# Design review: a nanobody against ribosome-binding factor A

The starting design is a nanobody that sits against ribosome-binding factor A from Similichlamydia, using its framework as well as its three CDR loops.

Target: MRRRKARLDSLLREVIGEVIRDRVADPRVSSFLTITEVDVSPDLRRARVGVSILGSQEEREVTLRTLQNMSKFVGTEAARLVTLRYFPSLQFFSDRRIEEAARLEELLRQANYTG

Starting design: QVQLVETGGGLVQAGGSLRLSCVASGGSFRLNNMGWFRQAPGKERDFVAGIKWKDGKTYYQDSVKGRFTISRDNAKNTVYLQMNSLKPEDTAVYYCKATVLRPDRPGRGYNVWGRGTLVTVSS

Co-folded model of the target and the binder:
């Protein structure tokens, strides 16, 4: 069960990333993003999709909202690339771990600067 | 219709520099953004650097900040990637990507990719 879920999460992350890079061209969606994780629910009906988006808070919010509004399109395109009985509905969320790591490095530089 | 052509890839020793260029051509078109992605063997294609065409604002993946600089020649629809202090982990095929605005579909564009240029950084 857990190994099958991990393989499915990894497969969907690859496929959703490909679709977003290749098939999503809405000007409101930042081209400067990375799909960081996919977490498929145990019943395989829903998937949470982590997105790391470079830009201002407004740019991130607009990108996330636009991706969510077109999540059915993304799901339909991704379903063409896999063999699943039912493709899960997608819920996008902002993954700020890359941004938080950069912020942590800045805080550490400030601490070392005085010391 | 719009085509992207990358140049400037090659073999370089660690610590060295390379400059990539990407030219967009193909009739009358408007760019939304241009940028660079890279794909190392066995890895997914990852964002490197990008520039918004409207205001020229630049964006960098953290792993290349301070070493890579993206710039443009707006009149020639060209972007450049100056890559300094290169490391073996920068070895990849570098792809240019552009999002082009569709005049007949408000709010929609289309993506174009170049064929890629190989950058190899030897230790």
């Amino acid at each position: 069960m857990r190994r099958r879920k991990a393989r499915l999460d990894s497969l969907l992350r690859e496929v959703i990333g490909e679709v977003i890079r290749d098939r999503v061209a809405d000007p409101r969606v930042s081209s400067f993003l990375t799909i960081t994780e996919v977490d498929v629910s145990p019943d395989l009906r829903r998937a949470r999709v982590g997105v790391s988006i470079l830009g201002s808070q407004e740019e991130r919010e607009v990108t996330l909202r636009t991706l969510q509004n077109m999540s059915k399109f993304v799901g339909t395109e991704a379903a063409r690339l896999v063999t699943l009985r039912y493709f899960p509905s997608l819920q996008f969320f902002s993954d700020r771990r890359i941004e938080e790591a950069a912020r942590l490095e800045e805080l550490l530089r400030q601490a070392n600067y005085t010391g | 219709q719009v085509q992207l052509v990358e140049t400037g890839g090659g073999l370089v020793q660690a610590g060295g520099s390379l400059r990539l260029s990407c030219v967009a051509s193909g009739g009358s078109f408007r760019l939304n953004n241009m940028g660079w992605f890279r794909q190392a063997p066995g890895k997914e294609r990852d964002f490197v650097a990008g520039i918004k065409w409207k205001d020229g604002k630049t964006y960098y993946q953290d792993s290349v900040k301070g070493r890579f600089t993206i710039s443009r020649d707006n009149a020639k629809n060209t972007v450049y990637l100056q890559m300094n202090s290169l490391k073996p982990e920068d070895t990849a095929v570098y792809y240019c990507k552009a999002t082009v605005l569709r005049p007949d579909r408000p709010g929609r564009g289309y993506n174009v990719w170049g064929r890629g240029t190989l950058v190899t950084v030897s230790s």

All structures and outcomes here are computed, and none has been tested experimentally. Numbering runs sequentially along each chain rather than by an antibody scheme, and residues belong to the binder unless identified as the target's.

Framework Phe47 and CDR2 Tyr59 cover target Phe32 and Leu54. Framework Phe37 and Trp113 rest against a target helix at Arg21, while Glu44 forms a salt bridge with target Arg13. CDR1 meets target Pro27, Ser31 and Phe32, and CDR3 follows the target loop around Ala25. Each mutant is built from, and compared with, the best design so far, called the reference.

## 1. Lys52Ser and Gly109Thr

In CDR2, Lys52 forms a salt bridge with target Glu59; in CDR3, Gly109 hydrogen-bonds to target Ala25, backbone to backbone. The mutant is predicted to bind far worse than the starting design. It has no reliable pose. Lost charge pairing or crowding by the branched threonine could be responsible.

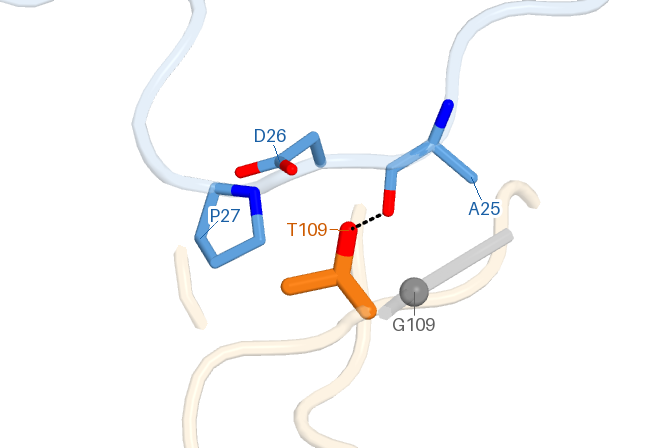
Gly109Thr beside target Ala25, Asp26 and Pro27, with the old residue gray, the new one orange and the target blue. Dashes in these pictures mark polar contacts in a single prediction; the text counts only contacts that most of the models share.

## 2. Thr99Leu and Tyr110Glu

In CDR3, Thr99 lies against target Ala25 and hydrogen-bonds to target Ser31, while Tyr110 only grazes that alanine. The pair is predicted to stabilize the complex and enters the reference.

Leu99 keeps the packing without the hydrogen bond, and Glu110 remains peripheral. Lys52 gains packing against target Phe32, while Asn111 loses its packing against target Ala25. A larger nonpolar side chain may suit the alanine's methyl group, although neither mutation is isolated.

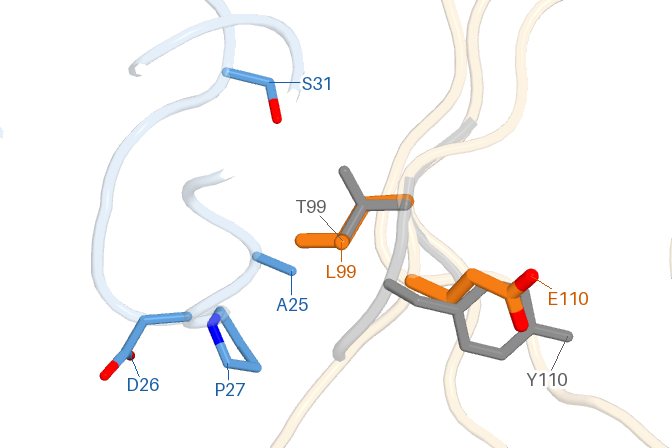
Thr99Leu and Tyr110Glu with target Ala25, Pro27 and Ser31.

## 3. Tyr59Thr and Leu99Gln

Tyr59 covers target Phe32, Leu54 and Gly55 and hydrogen-bonds to target Glu59; Leu99 rests on target Ala25. This mutant scores far below the reference. Its placement is uncertain, but threonine probably cannot span the ring's footprint, and glutamine brings polarity to a nonpolar contact.

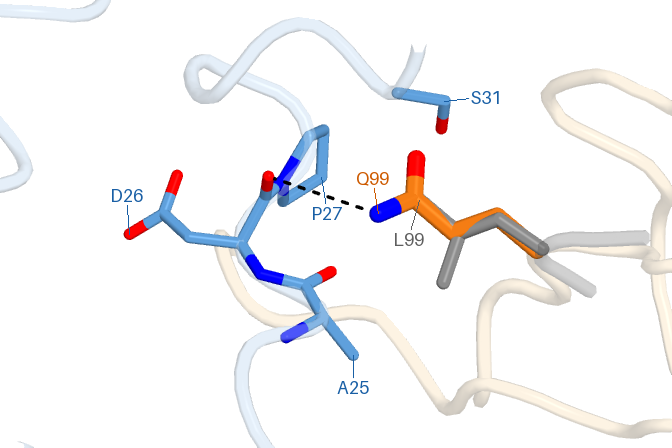
Leu99Gln near target Ala25, Pro27 and Ser31.

## 4. Tyr59Gly and Lys97Arg

Tyr59 lies across the target's Phe32 and Leu54 patch, and CDR3 Lys97 hydrogen-bonds to the backbone of target Arg21. Replacing both is computed to be highly unfavorable. No dependable pose emerges. Glycine removes the aromatic surface entirely, and arginine's broader tip may fit the backbone site poorly.

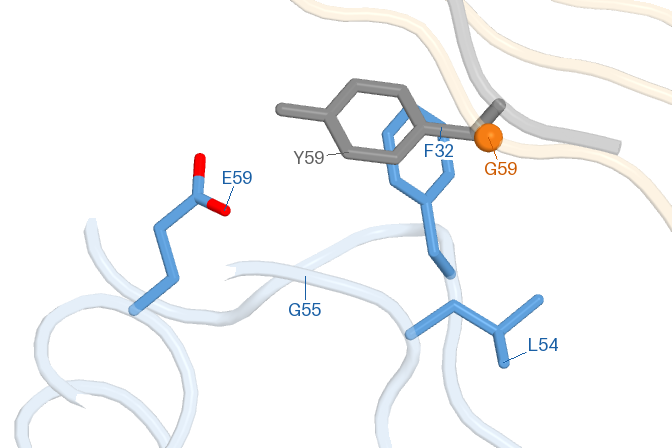
Tyr59Gly with target Phe32, Leu54, Gly55 and Glu59.

## 5. Leu99Thr and Gly109Ser

Both original residues meet target Ala25, Leu99 through packing and Gly109 through its backbone. The mutant is a much poorer predicted binder, with unresolved contacts. Because the starting design accommodates Thr99, suspicion falls on adding a side chain at 109, though the reversion may also contribute.

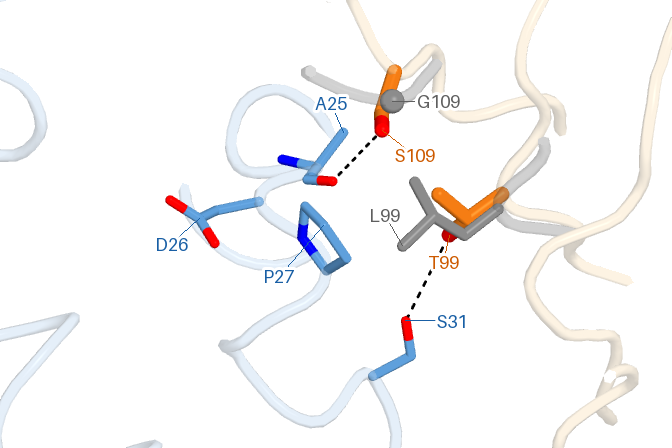
Leu99Thr and Gly109Ser beside target Ala25, Pro27 and Ser31.

## 6. Gly50Trp and Leu101Val

CDR2 Gly50 lightly contacts target Phe32, and CDR3 Leu101 leans on target Pro27. The mutations are predicted to destabilize the complex severely, leaving no clear binding geometry. Tryptophan may occupy space the target's phenylalanine needs, while valine may fall short of the proline.

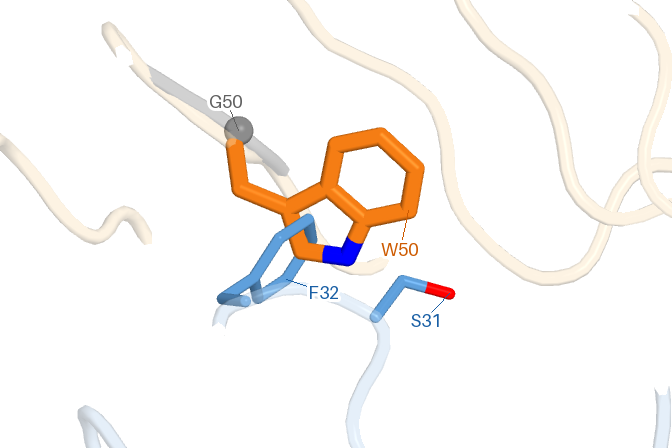
Gly50Trp overlaid on the reference pose, with target Ser31 and Phe32.

## 7. Lys52Ser and Leu101Val

Lys52 touches target Phe32 and pairs with target Glu59, while Leu101 meets target Pro27. With both shortened, the nanobody is predicted to bind much worse. It cannot be placed reliably. Lost reach and charge are plausible causes, but neither substitution has appeared alone.

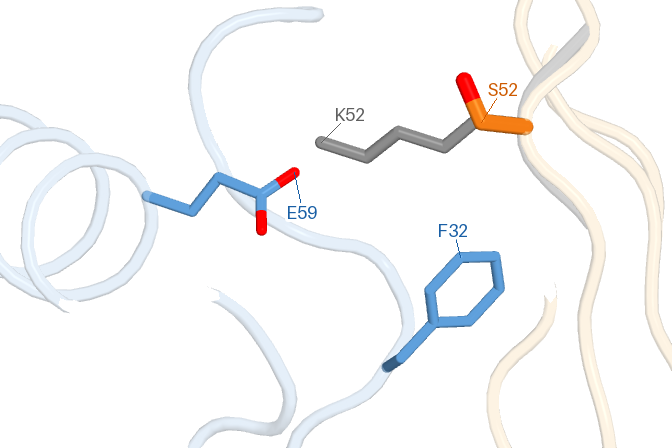
Lys52Ser overlaid on the reference pose, with target Phe32 and Glu59.

## 8. Gly109Val and Glu110Arg

Gly109 bonds to the backbone of target Ala25, a residue Glu110 only brushes. The result scores far below the reference and lacks a trustworthy pose. Branched valine may disturb the close backbone approach, though its effect cannot be separated from the neighboring charge reversal.

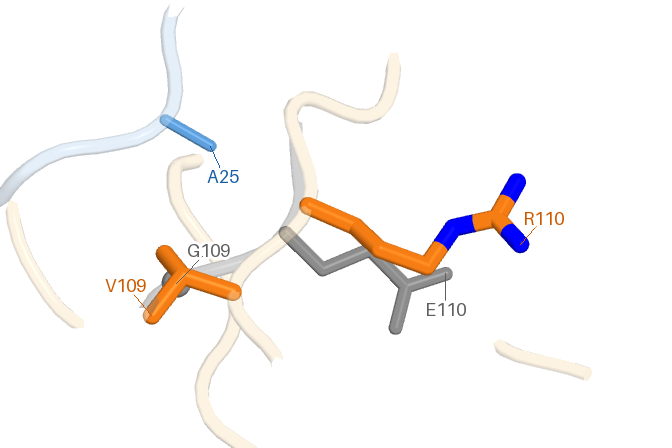
Gly109Val and Glu110Arg beside target Ala25.

## 9. Gly109Thr and Asn111Asp

These CDR3 residues hydrogen-bond to the target backbone, Gly109 at target Ala25 and Asn111 at target Asp22 and Val24. The combination is computed to be strongly unfavorable, and its interface is undefined. Aspartate lacks the amide that can donate to backbone carbonyls, and threonine may constrain the loop.

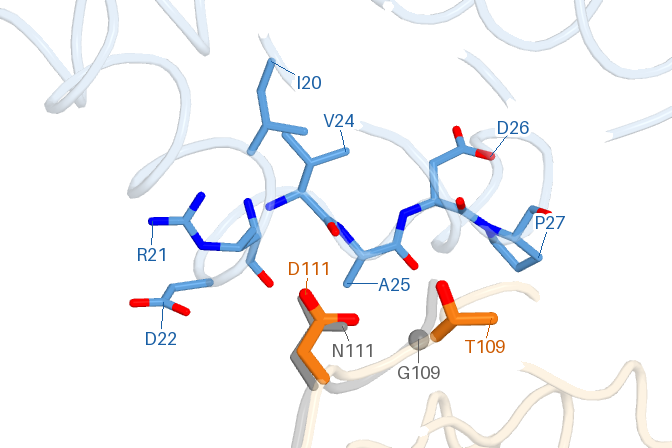
Asn111Asp and Gly109Thr overlaid on the reference pose, with target Asp22, Val24 and Ala25.

## 10. Gly50Arg and Lys57Arg

Gly50 just reaches target Phe32, whereas Lys57, also in CDR2, has no consistent partner. This is a far poorer predicted binder, without a settled pose. Bulk and charge beside the target's ring seem likelier causes than the conservative change at 57.

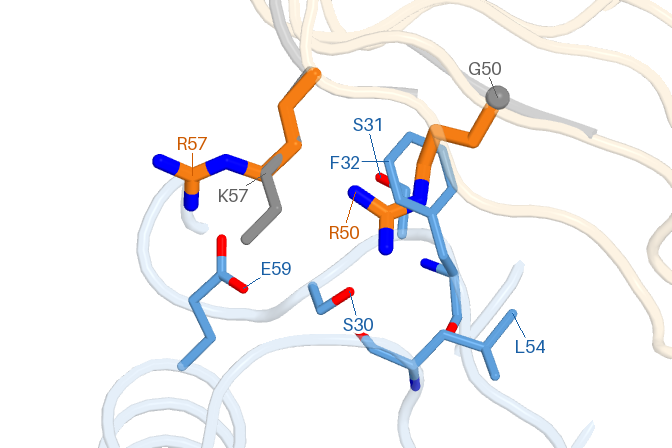
Gly50Arg and Lys57Arg overlaid on the reference pose, with target Phe32, Leu54 and Glu59.

## 11. Leu31Ile and Val100Ile

Neither CDR1 Leu31 nor CDR3 Val100 maintains contact with the target. The mutant scores above the reference and replaces it. Both isoleucines also stay off the interface, and Lys52 loses its packing against target Phe32. The contacts do not explain the gain.

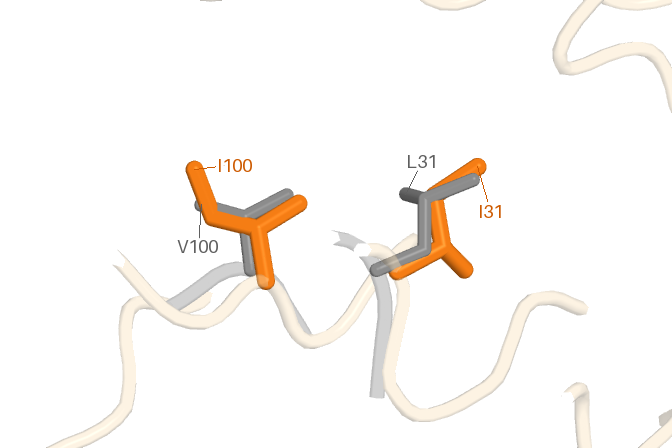
Leu31Ile and Val100Ile, with no target residue close enough to draw.

## 12. Gly50Ser and Leu101Phe

Gly50 skims target Phe32, and Leu101 now only grazes target Pro27. Enlarging both is predicted to destabilize the complex greatly. No credible pose remains. Even serine may be too large at 50, or the rigid ring at 101 may fit badly.

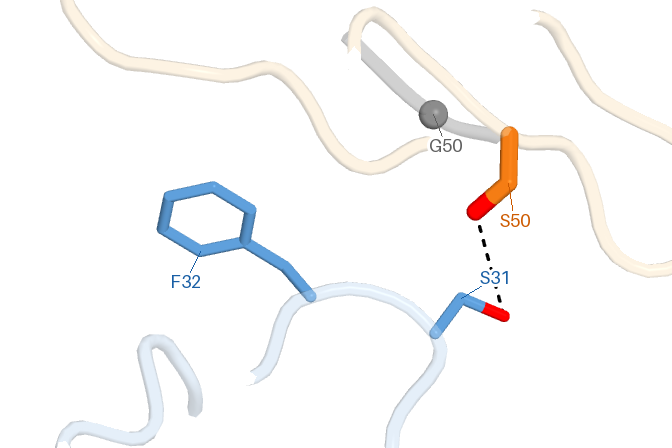
Gly50Ser near target Ser31 and Phe32.

## 13. Lys52His and Leu99Gln

Lys52 pairs with target Glu59, and Leu99 sits against target Ala25. The mutant is predicted to bind far worse, with no dependable contacts to inspect. Histidine is shorter than lysine and mostly neutral, and glutamine may again be too polar for the alanine contact.

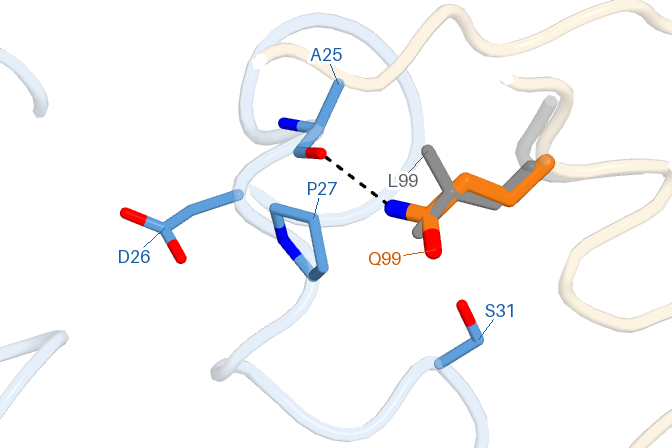
Leu99Gln with target Ala25, Asp26, Pro27 and Ser31.

## 14. Lys97Asp and Asn111Met

Lys97 hydrogen-bonds to the backbone of target Arg21, and Asn111 to that of target Asp22 and Val24. The exchange is computed to be very unfavorable and yields no secure placement. Neither new side chain can donate those bonds, and target Asp22 may repel the added aspartate.

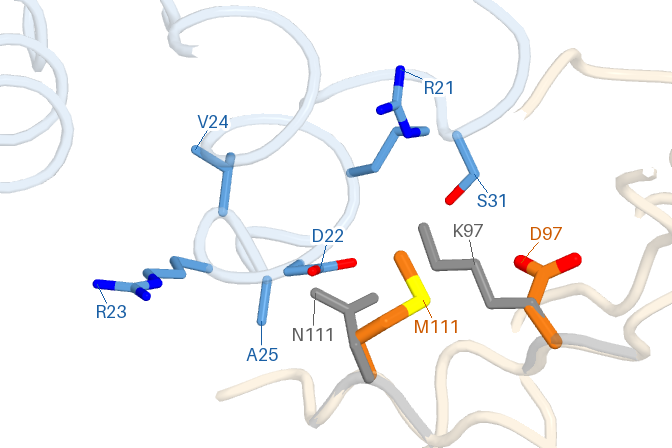
Asn111Met and Lys97Asp overlaid on the reference pose, with target Arg21, Asp22 and Val24.

## 15. Asn33Asp and Asp55Asn

CDR1 Asn33 hydrogen-bonds to target Ser31 and touches target Phe32; CDR2 Asp55 makes no lasting contact. The mutant is a better predicted binder and becomes the reference.

Asp33 retains both interactions, and Asn55 remains unengaged. Lys52 regains packing against target Phe32 but loses its salt bridge to target Glu59. Aspartate may accept the serine's hydrogen bond more readily, or removing the charge at 55 may help CDR2 approach the target's glutamate.

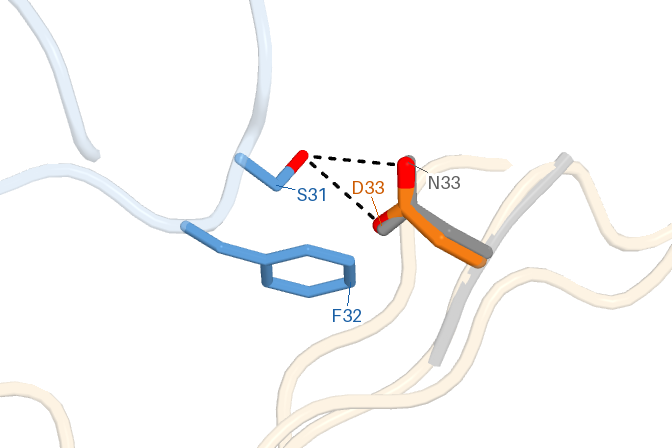
Asn33Asp beside target Ser31 and Phe32.

## 16. Gly50Leu and Gly109Leu

Gly50 borders target Phe32, and Gly109 pairs with the backbone of target Ala25. The double leucine mutant scores far below the reference. Its pose is unreliable, and as with earlier replacements of these glycines, crowding at either site is plausible.

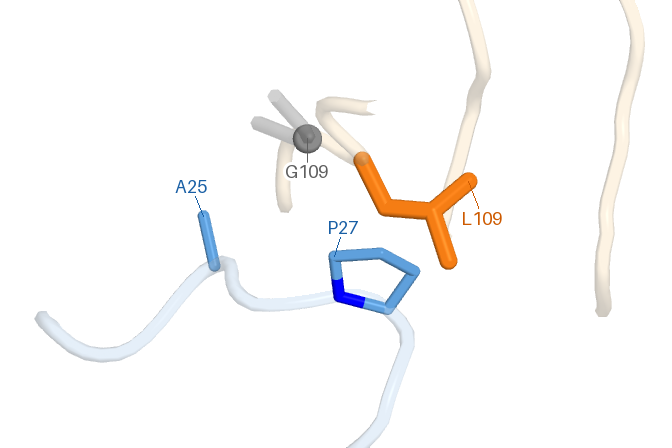
Gly109Leu near target Ala25 and Pro27.

## 17. Gly50Ala and Asn111Gln

Gly50 makes marginal contact with target Phe32, while Asn111 now bonds to the target backbone at Arg21, Asp22 and Val24. Adding one carbon to each gives a much poorer predicted binder, with no well-defined pose. Glutamine may misplace the amide, or even a methyl group may crowd position 50.

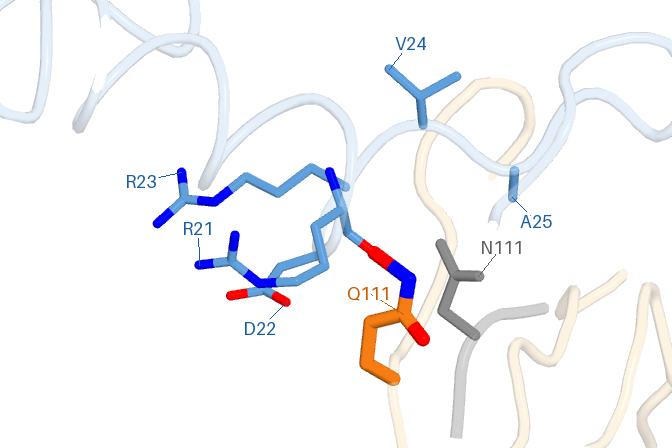
Asn111Gln with target Arg21, Asp22 and Val24.

## The best design and what the target wants

Mutant 15 is the best overall, carrying Leu31Ile, Asn33Asp, Asp55Asn, Thr99Leu, Val100Ile and Tyr110Glu. It is predicted to bind far better than the starting design, and its interface is modelled with confidence.

Final design: QVQLVETGGGLVQAGGSLRLSCVASGGSFRINDMGWFRQAPGKERDFVAGIKWKNGKTYYQDSVKGRFTISRDNAKNTVYLQMNSLKPEDTAVYYCKALILRPDRPGRGENVWGRGTLVTVSS

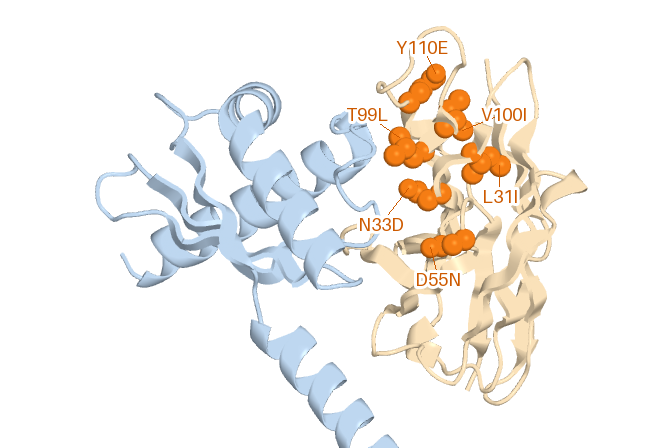
The final complex, with the target pale blue, the binder pale orange and side chains that differ from the start as orange spheres.

The predictions favor aromatic cover over target Phe32 and Leu54, supplied by Phe47 and Tyr59. Lys52 and Asp33 add packing against the target's phenylalanine, and Asp33 also hydrogen-bonds to target Ser31. Phe37 and Trp113 provide another aromatic surface for target Arg21. Complementary charges complete these contacts: Glu44 pairs with target Arg13, and in the final model Lys57, rather than Lys52, pairs with target Glu59.

Along the target stretch from Arg21 to Ala25, the predictions favor hydrogen bonds to the backbone, made by the donor side chains of Lys97 and Asn111 and the main chain of Gly109, with nonpolar Leu99 alongside.

They disfavor mutants that add side chains at Gly50 or Gly109, remove the Tyr59 ring, put glutamine at 99, or replace Lys52, Lys97, Leu101 or Asn111. Because the mutations all come in pairs, these individual preferences remain inferences. The predicted gains come from changes that leave the aromatic contacts and backbone bonding in place while adjusting the residues around them.